Interviewer: The binder covers a patch of strands and loops on an NLP/P60 protein from Rhodobacterales, possibly one domain of it.

The target sequence is: MAHVSLKGLVEATAFTEGELHAVNRPGPADLLNAPGGKRERQLLTGESFRVLDVERKSHGETYSEYAFGFAEADGYVGYISRSYLRPAQFPVTHRVSAARAIGIESRDVKQPGTPIMLSMGSLVRASGHEDNWFNTQVYAPHVGVNRWVRGTQLALVDQYETDPVAVSDRLIGTPYLWGGNSAFGIDCSGLVQIGCRMCNIPCPGDSDMQARDLGETLPPGTPPQRGDLMFWKGHVAWVADPETLLHANAHHMATAYEPIAVAIARIEAAGDGPVTRHARLT

The starting 91-residue minibinder is: MASSSSLSFRSLYRRLRESDPELERILEELLDERDPDRMREILERAAESEDLTPEAQEFFKGLLGFFEFFEGRGGGISTFNMFFRRFFFEE

Predicted starting complex, target first:
């Protein structure tokens, strides 16, 4: 009868809505498929993660703790090191709108101290501003350690852009990173997602999910236009103009422009098949 | 901290599956389903099934509650499916 006492425990511990946390570190936090496993996505500074459970992974006589849960923004499920999270206590006020923002210890650019680099899409709480410098709380919420960020690199969290391709264009040259979501390394679906998010367009994390849910499918042969999406098996790209893609890909190992006809021929020659879907956002 | 626990959800599941082999069959049936109304029916049936131990019935009552939590959120059935697949079928 070893199992007869589980009823109360199951009701008390399993299947709650979880506890809201936020990423509390300057760089992106990996979202893994298992404790200590493979990176599938990343969350950026200030992004919300709802913790459903905590799991330990043994390393001999020590443990690493992983939070299991999902990202609030897109529902992406996985494991993230508990050390990267803090309970969400204060609302964010701004997001990084530039490709990258730098947080420095004073408003004197010649006295930067130890800088913190923030990716496009990072969320911060600004406690005040002076001369278009924002005093932000990014890391170390328990002490008066703040970083000044220039206002030209920030937007209010409720101010959205209208051209997702222009957003993604700011990330030209960003290295390709499988599972990456940041201006420090990004993959094909991550590039599309940040473009959508900055424009208040809901967008799932993976390319297969985007191929299923994002936009309206267009008939074959429809002329491409800026803002369209083209999908292949395991890949997605923005249409930047009727003849050009903007995408993060392993061929260029970066976010780059590529002629549509060249990309189609190259991907087909690599054995990855034809364009499987051409979609348009509404 | 209402969700704090000394046991992980995965540890709880592993202990339950050892006591009730029918539990895993039902989870596999649910994995193959895509219609939310059909998923709800599977969970409701499992929660009342006399083919399961009382502990497994309570497990499915809890899982039904979690399904309903996601059902009330936009796009939430996709999140439930990802949670479900990752939590129960991926090691």
């Amino acid at each position: 009868m070893a199992h007869v006492s589980l009823k109360g425990l199951v009701e008390a511990t399993a299947f709650t809505e979880g506890e809201l946390h936020a990423v509390n570190r300057p760089g992106p936090a990996d979202l893994l498929n298992a404790p200590g496993g493979k990176r599938e996505r990343q969350l950026l500074t200030g992004e919300s993660f709802r913790v459903l459970d905590v799991e330990r992974k043994s390393h001999g006589e020590t443990y690493s703790e992983y939070a299991f849960g999902f990202a609030e923004a897109d529902g992406y499920v996985g494991y993230i090191s508990r050390s990267y999270l803090r309970p969400a206590q204060f609302p964010v006020t701004h997001r990084v709108s530039a490709a990258r923002a730098i947080g420095i210890e004073s408003r004197d650019v010649k006295q930067p101290g130890t800088p913190i680099m923030l990716s496009m899409g990072s969320l911060v709480r600004a406690s005040g501003h002076e001369d278009n410098w924002f005093n932000t709380q990014v890391y170390a919420p328990h002490v008066g350690v703040n970083r000044w960020v220039r206002g030209t690199q920030l937007a209010l969290v409720d101010q959205y852009e209208t051209d997702p391709v222009a957003v993604s264009d700011r990330l030209i040259g960003t290295p390709y990173l499988w599972g990456g979501n940041s201006a420090f390394g990004i993959d094909c679906s991550g590039l599309v997602q940040i473009g959508c998010r900055m424009c208040n367009i809901p967008c799932p994390g993976d390319s297969d999910m985007q191929a299923r849910d994002l936009g309206e499918t267009l008939p074959p042969g429809t002329p491409p236009q800026r803002g369209d999406l083209m999908f292949w098996k395991g890949h997605v790209a923005w249409v930047a103009d009727p003849e050009t893609l903007l995408h993060a890909n392993a061929h260029h190992m970066a976010t780059a422009y590529e002629p549509i006809a060249v990309a189609i021929a190259r991907i087909e020659a690599a054995g990855d098949g034809p364009v499987t879907r051409h979609a348009r956002l509404t | 901290m209402a969700s704090s626990s000394s046991l992980s959800f995965r540890s709880l599941y592993r202990r339950l599956r050892e006591s009730d082999p029918e539990l895993e069959r039902i989870l596999e049936e649910l994995l193959d389903e895509r219609d939310p109304d059909r998923m709800r029916e599977i969970l409701e049936r499992a929660a009342e099934s006399e083919d399961l131990t009382p502990e497994a019935q309570e497990f499915f009552k809890g899982l039904l509650g979690f399904f309903e939590f996601f059902e009330g959120r936009g796009g939430g059935i996709s999140t439930f499916n990802m949670f479900f697949r990752r939590f129960f079928f991926e090691e």

What is that surface like?

Designer: It mixes greasy side chains, including target F15, L52, F68, F70 and V77, with acids such as E40, D53, E55 and E72. Every structure here, and every effect on binding, is a computational prediction rather than a measurement.

Interviewer: Take L12->F, L63->I and R86->L in the binder. L12 grazes target L9 and T13, and L63 rests on target F15. R86 lies against target N33, F68 and V77, with a salt bridge to E40 and a hydrogen bond to V77's backbone. Can I order this mutant without losing binding?

Designer: No, predicted binding drops. The binder shifts, F12 meets target G8, and I63 has no steady partner. L86 keeps the packing but neither polar bond, a plausible cost, though the mutations can't be separated.

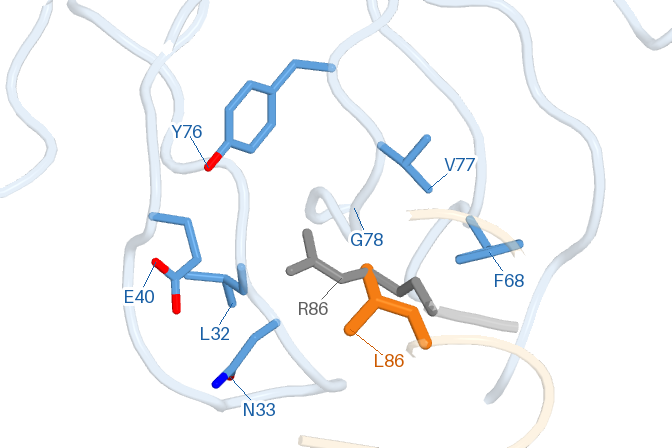
R86->L near target N33, E40, F68 and V77, with the old side chain gray, the new one orange and target residues blue. Dashes in these pictures mark polar contacts in a single prediction; the text counts only contacts that most of the models share.

Interviewer: Next are L7->K and F9->T. L7 touches target L9, while F9 covers target T13, A14, L52 and D53 and bonds to D53 through the backbone. Gain or loss?

Designer: Seemingly a large loss, and the model cannot place the binder reliably. Trading two greasy side chains for polar ones may weaken this edge.

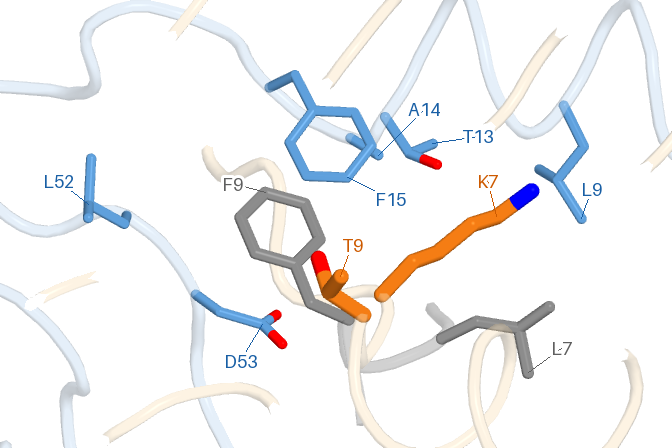
F9->T and L7->K, laid onto the earlier pose beside target L9, T13, A14, L52 and D53.

Interviewer: S5->L and F69->H: S5 has no steady partner, and F69 leans on target E17. Up, down or flat?

Designer: Sharply down in the prediction. No trustworthy arrangement emerges, so contacts can't explain it.

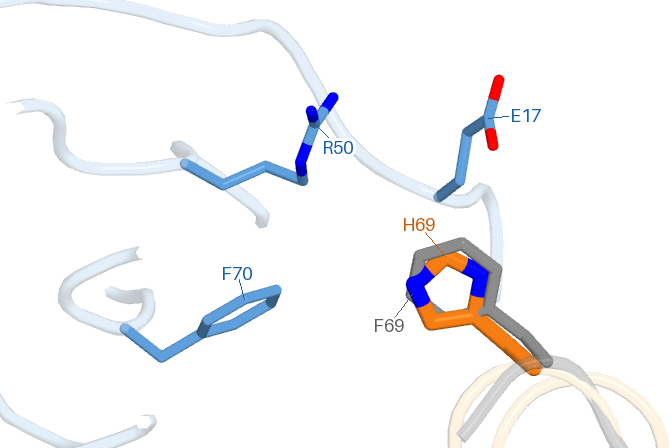
F69->H, laid onto the earlier pose near target E17, R50 and F70.

Interviewer: Is R86->Y with F87->Y safe to order? R86 holds target E40 and V77, and F87 sits on target F68.

Designer: No, binding likely drops. In a shifted pose, Y87 keeps target F68 and adds a hydrogen bond to D53. Y86 packs against target N33, V77 and G78 but lacks arginine's polar bonds, which may outweigh that addition.

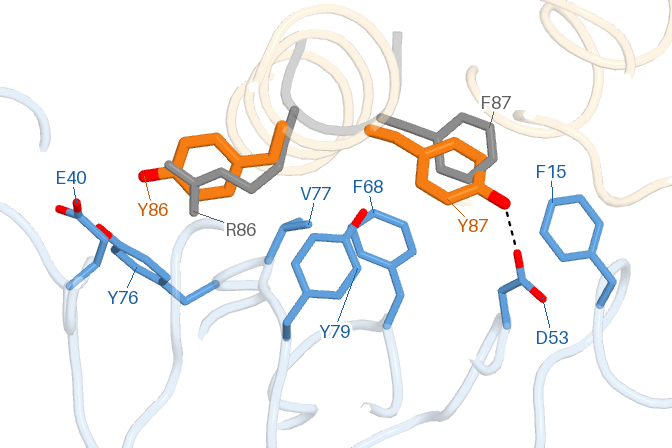
R86->Y and F87->Y among target E40, D53, F68 and V77.

Interviewer: How would you call E58->T with R86->L? E58 sits near the like-charged target E11, and R86 pairs with target E40.

Designer: A predicted loss, with the binder's placement uncertain. Any relief from repulsion seems insufficient, and the missing arginine is again a suspect.

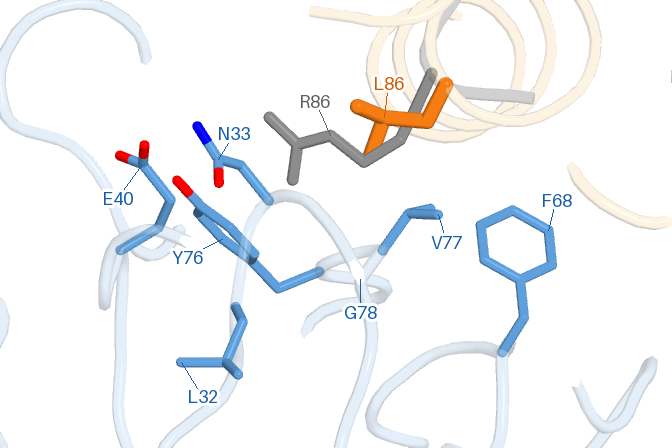
R86->L beside target N33, E40, F68 and V77.

Interviewer: Which way for S5->G, F59->M and F69->W? S5 is free, F59 contacts target F15, and F69 contacts target E17.

Designer: Far down, as modelled. Without a dependable pose, I can't single out a cause.

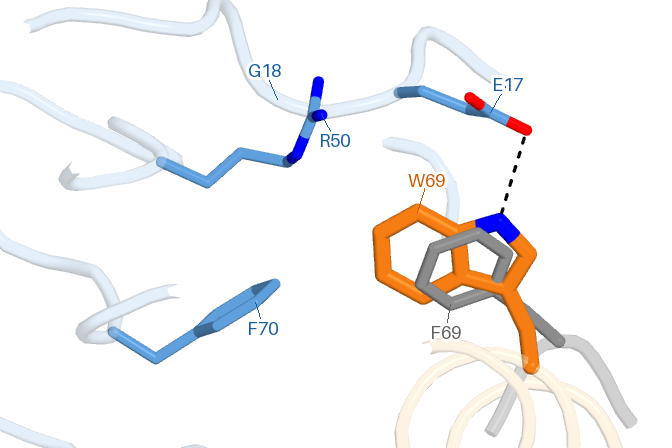
F69->W near target E17, R50 and F70.

Interviewer: Could I order E58->R with F69->H? The old residues neighbor target E11 and E17, respectively.

Designer: No, expect a steep drop and no convincing pose. Arginine might suit E11 in principle, but both mutants carrying H69 fare badly, so the histidine may be responsible. The start remains the running best.

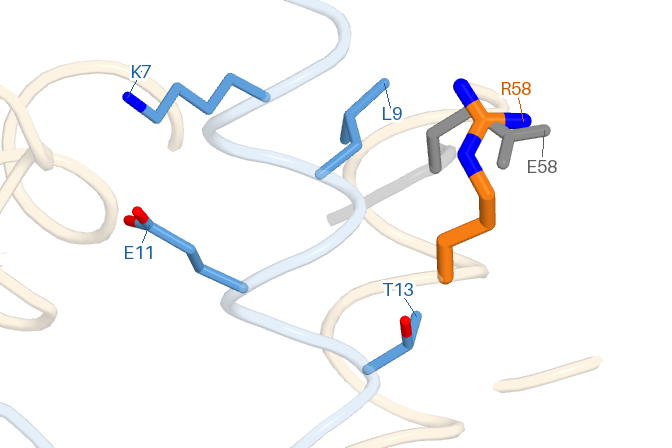
E58->R near target K7, L9, E11 and T13.

Interviewer: Consider F69->M, G75->F and M82->Q. F69 touches target E17, the binder's G75 has no steady contact, and M82 lies on target Y76, V77 and M209. Gain or loss?

Designer: Seemingly a gain, and the new running best. The binder resettles with M69 on target F70, and loop residue F75 on target F70, D74 and G75. Q82 keeps target Y76 and V77 and bonds to V77's backbone, while R86 adds a backbone bond to target Y79. Covering an aromatic ring and satisfying backbone groups could both help, but the credit is shared.

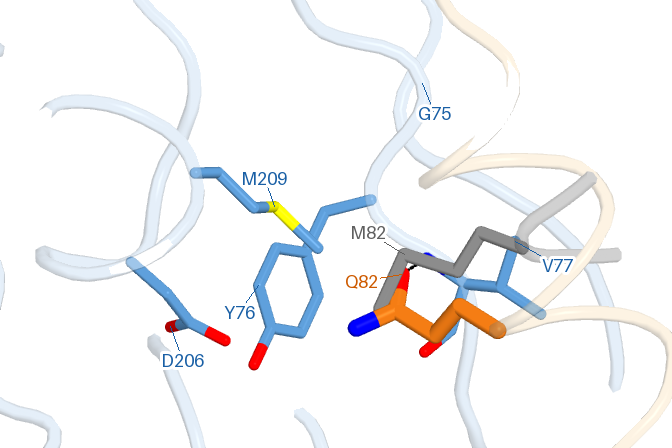
M82->Q beside target Y76, V77 and M209.

Interviewer: From there, F9->I and R73->H. F9 now touches target F15. R73 lies on target F70 and forms a salt bridge with E72, though near the like-charged R50. Which direction?

Designer: Down, by prediction. The pose moves, I9 makes a backbone bond to target D53, and H73 only hydrogen-bonds to target E72. Histidine is shorter and mostly neutral, so the lost packing and charge pairing may matter.

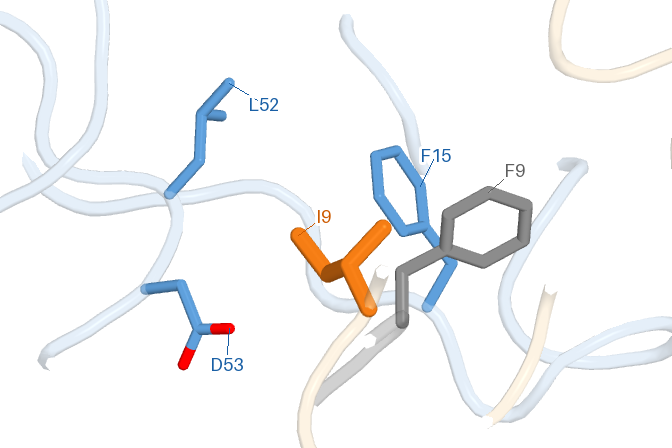
F9->I near target F15, L52 and D53.

Interviewer: Would R14->Y with F75->Q preserve binding? R14 has no steady partner, and F75 covers target F70, D74 and G75.

Designer: No, it likely weakens. Y14 finds nothing, Q75 just brushes target D213, and M69 leaves target F70 as the binder shifts. Uncovering that ring is a reasonable explanation.

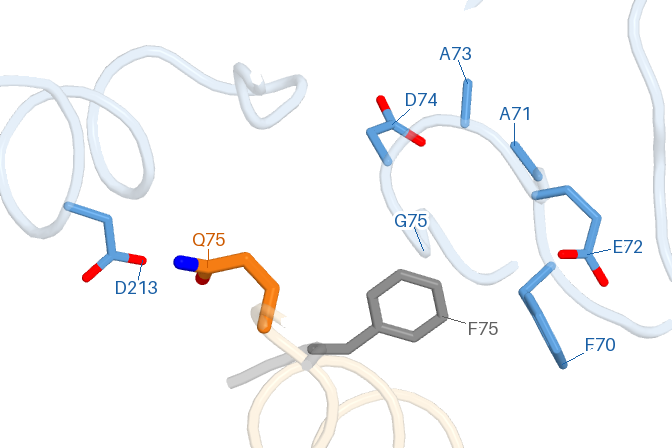
F75->Q near target F70, D74, G75 and D213.

Interviewer: What about S5->P alone, in a loop position with no steady target contact?

Designer: A computed gain, carried into the running best. P5 has no partner either, but the pose adjusts: M69 adds target F15 and E17, and F9 swaps target F15 for T13. Proline may restrict the floppy N-terminus, though its contacts offer no explanation.

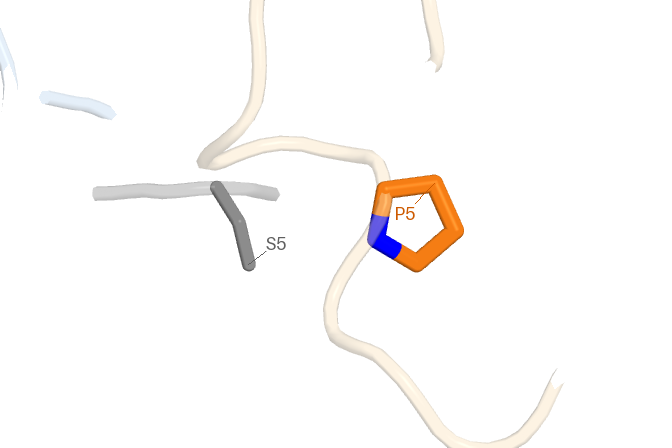
S5->P, with the old binder laid onto the new pose and no target residue close enough to draw.

Interviewer: Now S6->Y and F87->Y. S6 is unengaged, and F87 rests on target F68. Up, down or flat?

Designer: Predicted up, so both join the running best. The pose shifts and Y6 grazes target A12. Y87 keeps its ring on target F68 while its hydroxyl can reach D53, which suits a greasy patch bordered by an acid. Its earlier appearance in a losing mutant may reflect the replacement of R86.

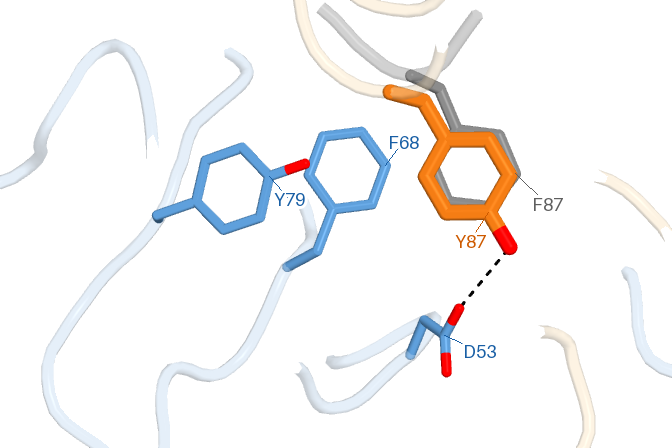
F87->Y beside target D53, F68 and Y79.

Interviewer: Can I order R10->A? R10 lies against target E55, forms a salt bridge with it, and hydrogen-bonds to target Y79.

Designer: No, predicted binding falls steeply. A10 reaches nothing, and R86 loses its backbone bond to target Y79. This mutation comes alone, so it is good evidence that the arginine matters, probably as an anchor.

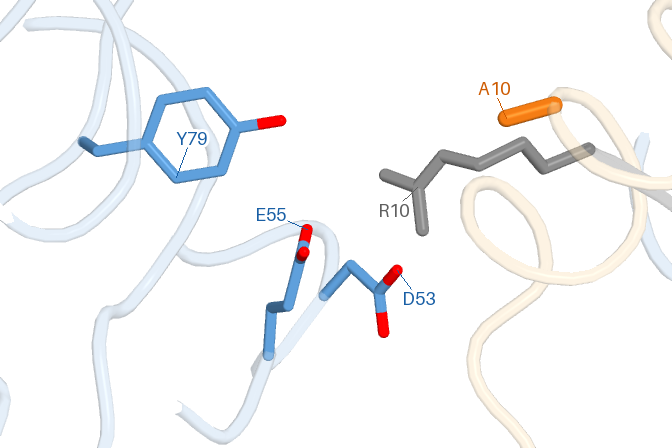
R10->A near target D53, E55 and Y79.

Interviewer: What is your call on F9->L with E90->N? Neither old residue has a steady contact in the running best.

Designer: Seemingly a gain, and both are kept. In an adjusted pose, L9 meets target A14, while N90 rests on target A34 and hydrogen-bonds to Y79. Leucine may fit this edge better, and a neutral amide may suit an acidic neighborhood. Either could be responsible.

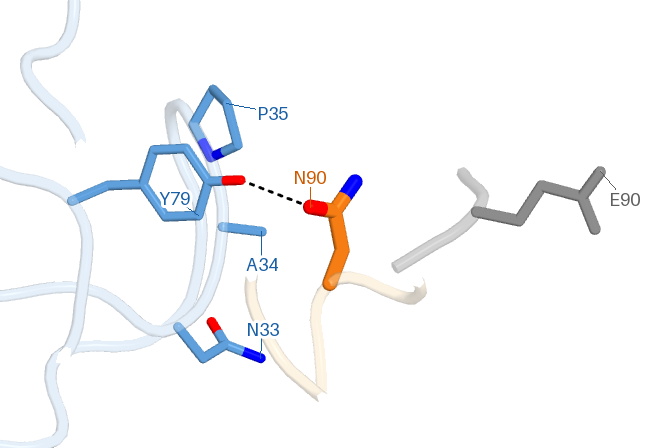
E90->N near target N33, A34, P35 and Y79, with the old binder laid onto the new pose.

Interviewer: M1->S and S4->T change two loop residues that don't engage the target. Which way?

Designer: Down, in the model. Neither replacement makes steady contact, so the cause is unclear. The binder does move, taking F66 off target F15, and M69 off target F15 and E17.

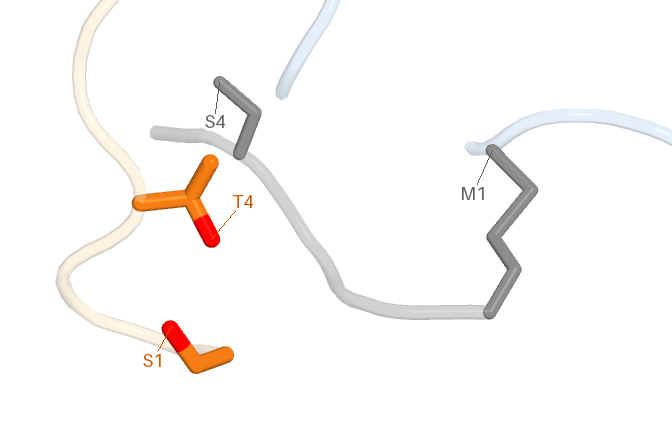
M1->S and S4->T, with the old binder laid onto the new pose and no target residue close enough to draw.

Interviewer: Is S8->Q with R73->K safe to order? S8 skims target D53, and R73 touches target F70 and pairs with E72, near R50.

Designer: No, expect a large drop. K73 keeps those contacts, so they don't explain it, and Q8 meets target L9. The shifted pose costs R10 its bond to target Y79 and pulls F66 off target F15 and T16, which may be the damage.

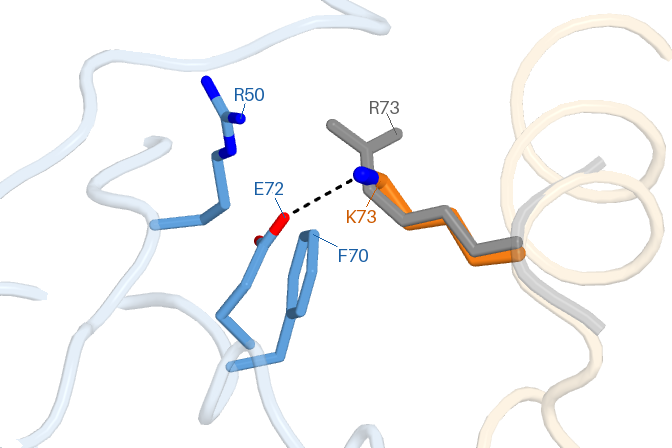
R73->K beside target R50, F70 and E72.

Interviewer: Take the binder's E55->D and G62->F. Its E55 has no steady partner, and G62 lightly touches target A14 and F15. Gain or loss?

Designer: A predicted loss. D55 grazes target L6 and F62 reaches target L9 and A12, but M69 leaves target F15 and E17. The added bulk may nudge the helix away.

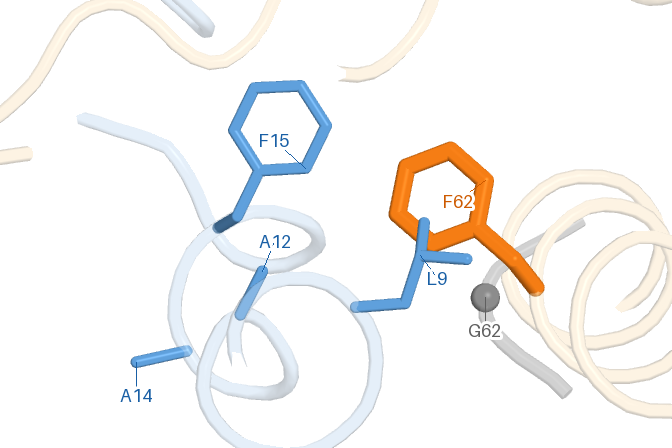
G62->F near target L9, A12, A14 and F15.

Interviewer: Which design is best overall?

Designer: The one carrying S5->P, S6->Y, F9->L, F69->M, G75->F, M82->Q, F87->Y and E90->N. Its modelled interface is confident, and its predicted binding is far better than the start's.

Its sequence is: MASSPYLSLRSLYRRLRESDPELERILEELLDERDPDRMREILERAAESEDLTPEAQEFFKGLLGFFEMFEGRGFGISTFNQFFRRYFFNE

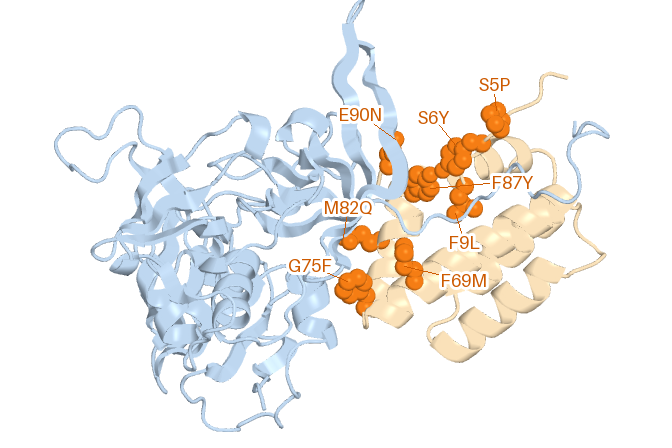
The whole final complex, with the target pale blue, the binder pale orange and side chains that differ from the start as orange spheres.

Interviewer: What does this target want from a binder?

Designer: The predictions favor a greasy core with polar anchors around it. Binder F66 and F83 cover target F15, L52, F68 and V77, while binder M69, F70 and F75 gather on target F70. Arginines at binder positions 10, 86 and 73 face target E55, E40 and E72, with the clearest evidence for R10. Binder Q82, Y87 and N90 supply hydrogen bonds to target V77's backbone, D53 and Y79. Leucine at binder position 9 and proline at 5 are also favored.

The predictions argue against replacing those arginines, putting histidine or tryptophan at 69, making 9 or 75 polar, or adding bulk at 62. Apart from R10, those warnings come from combined mutations, so they are less certain.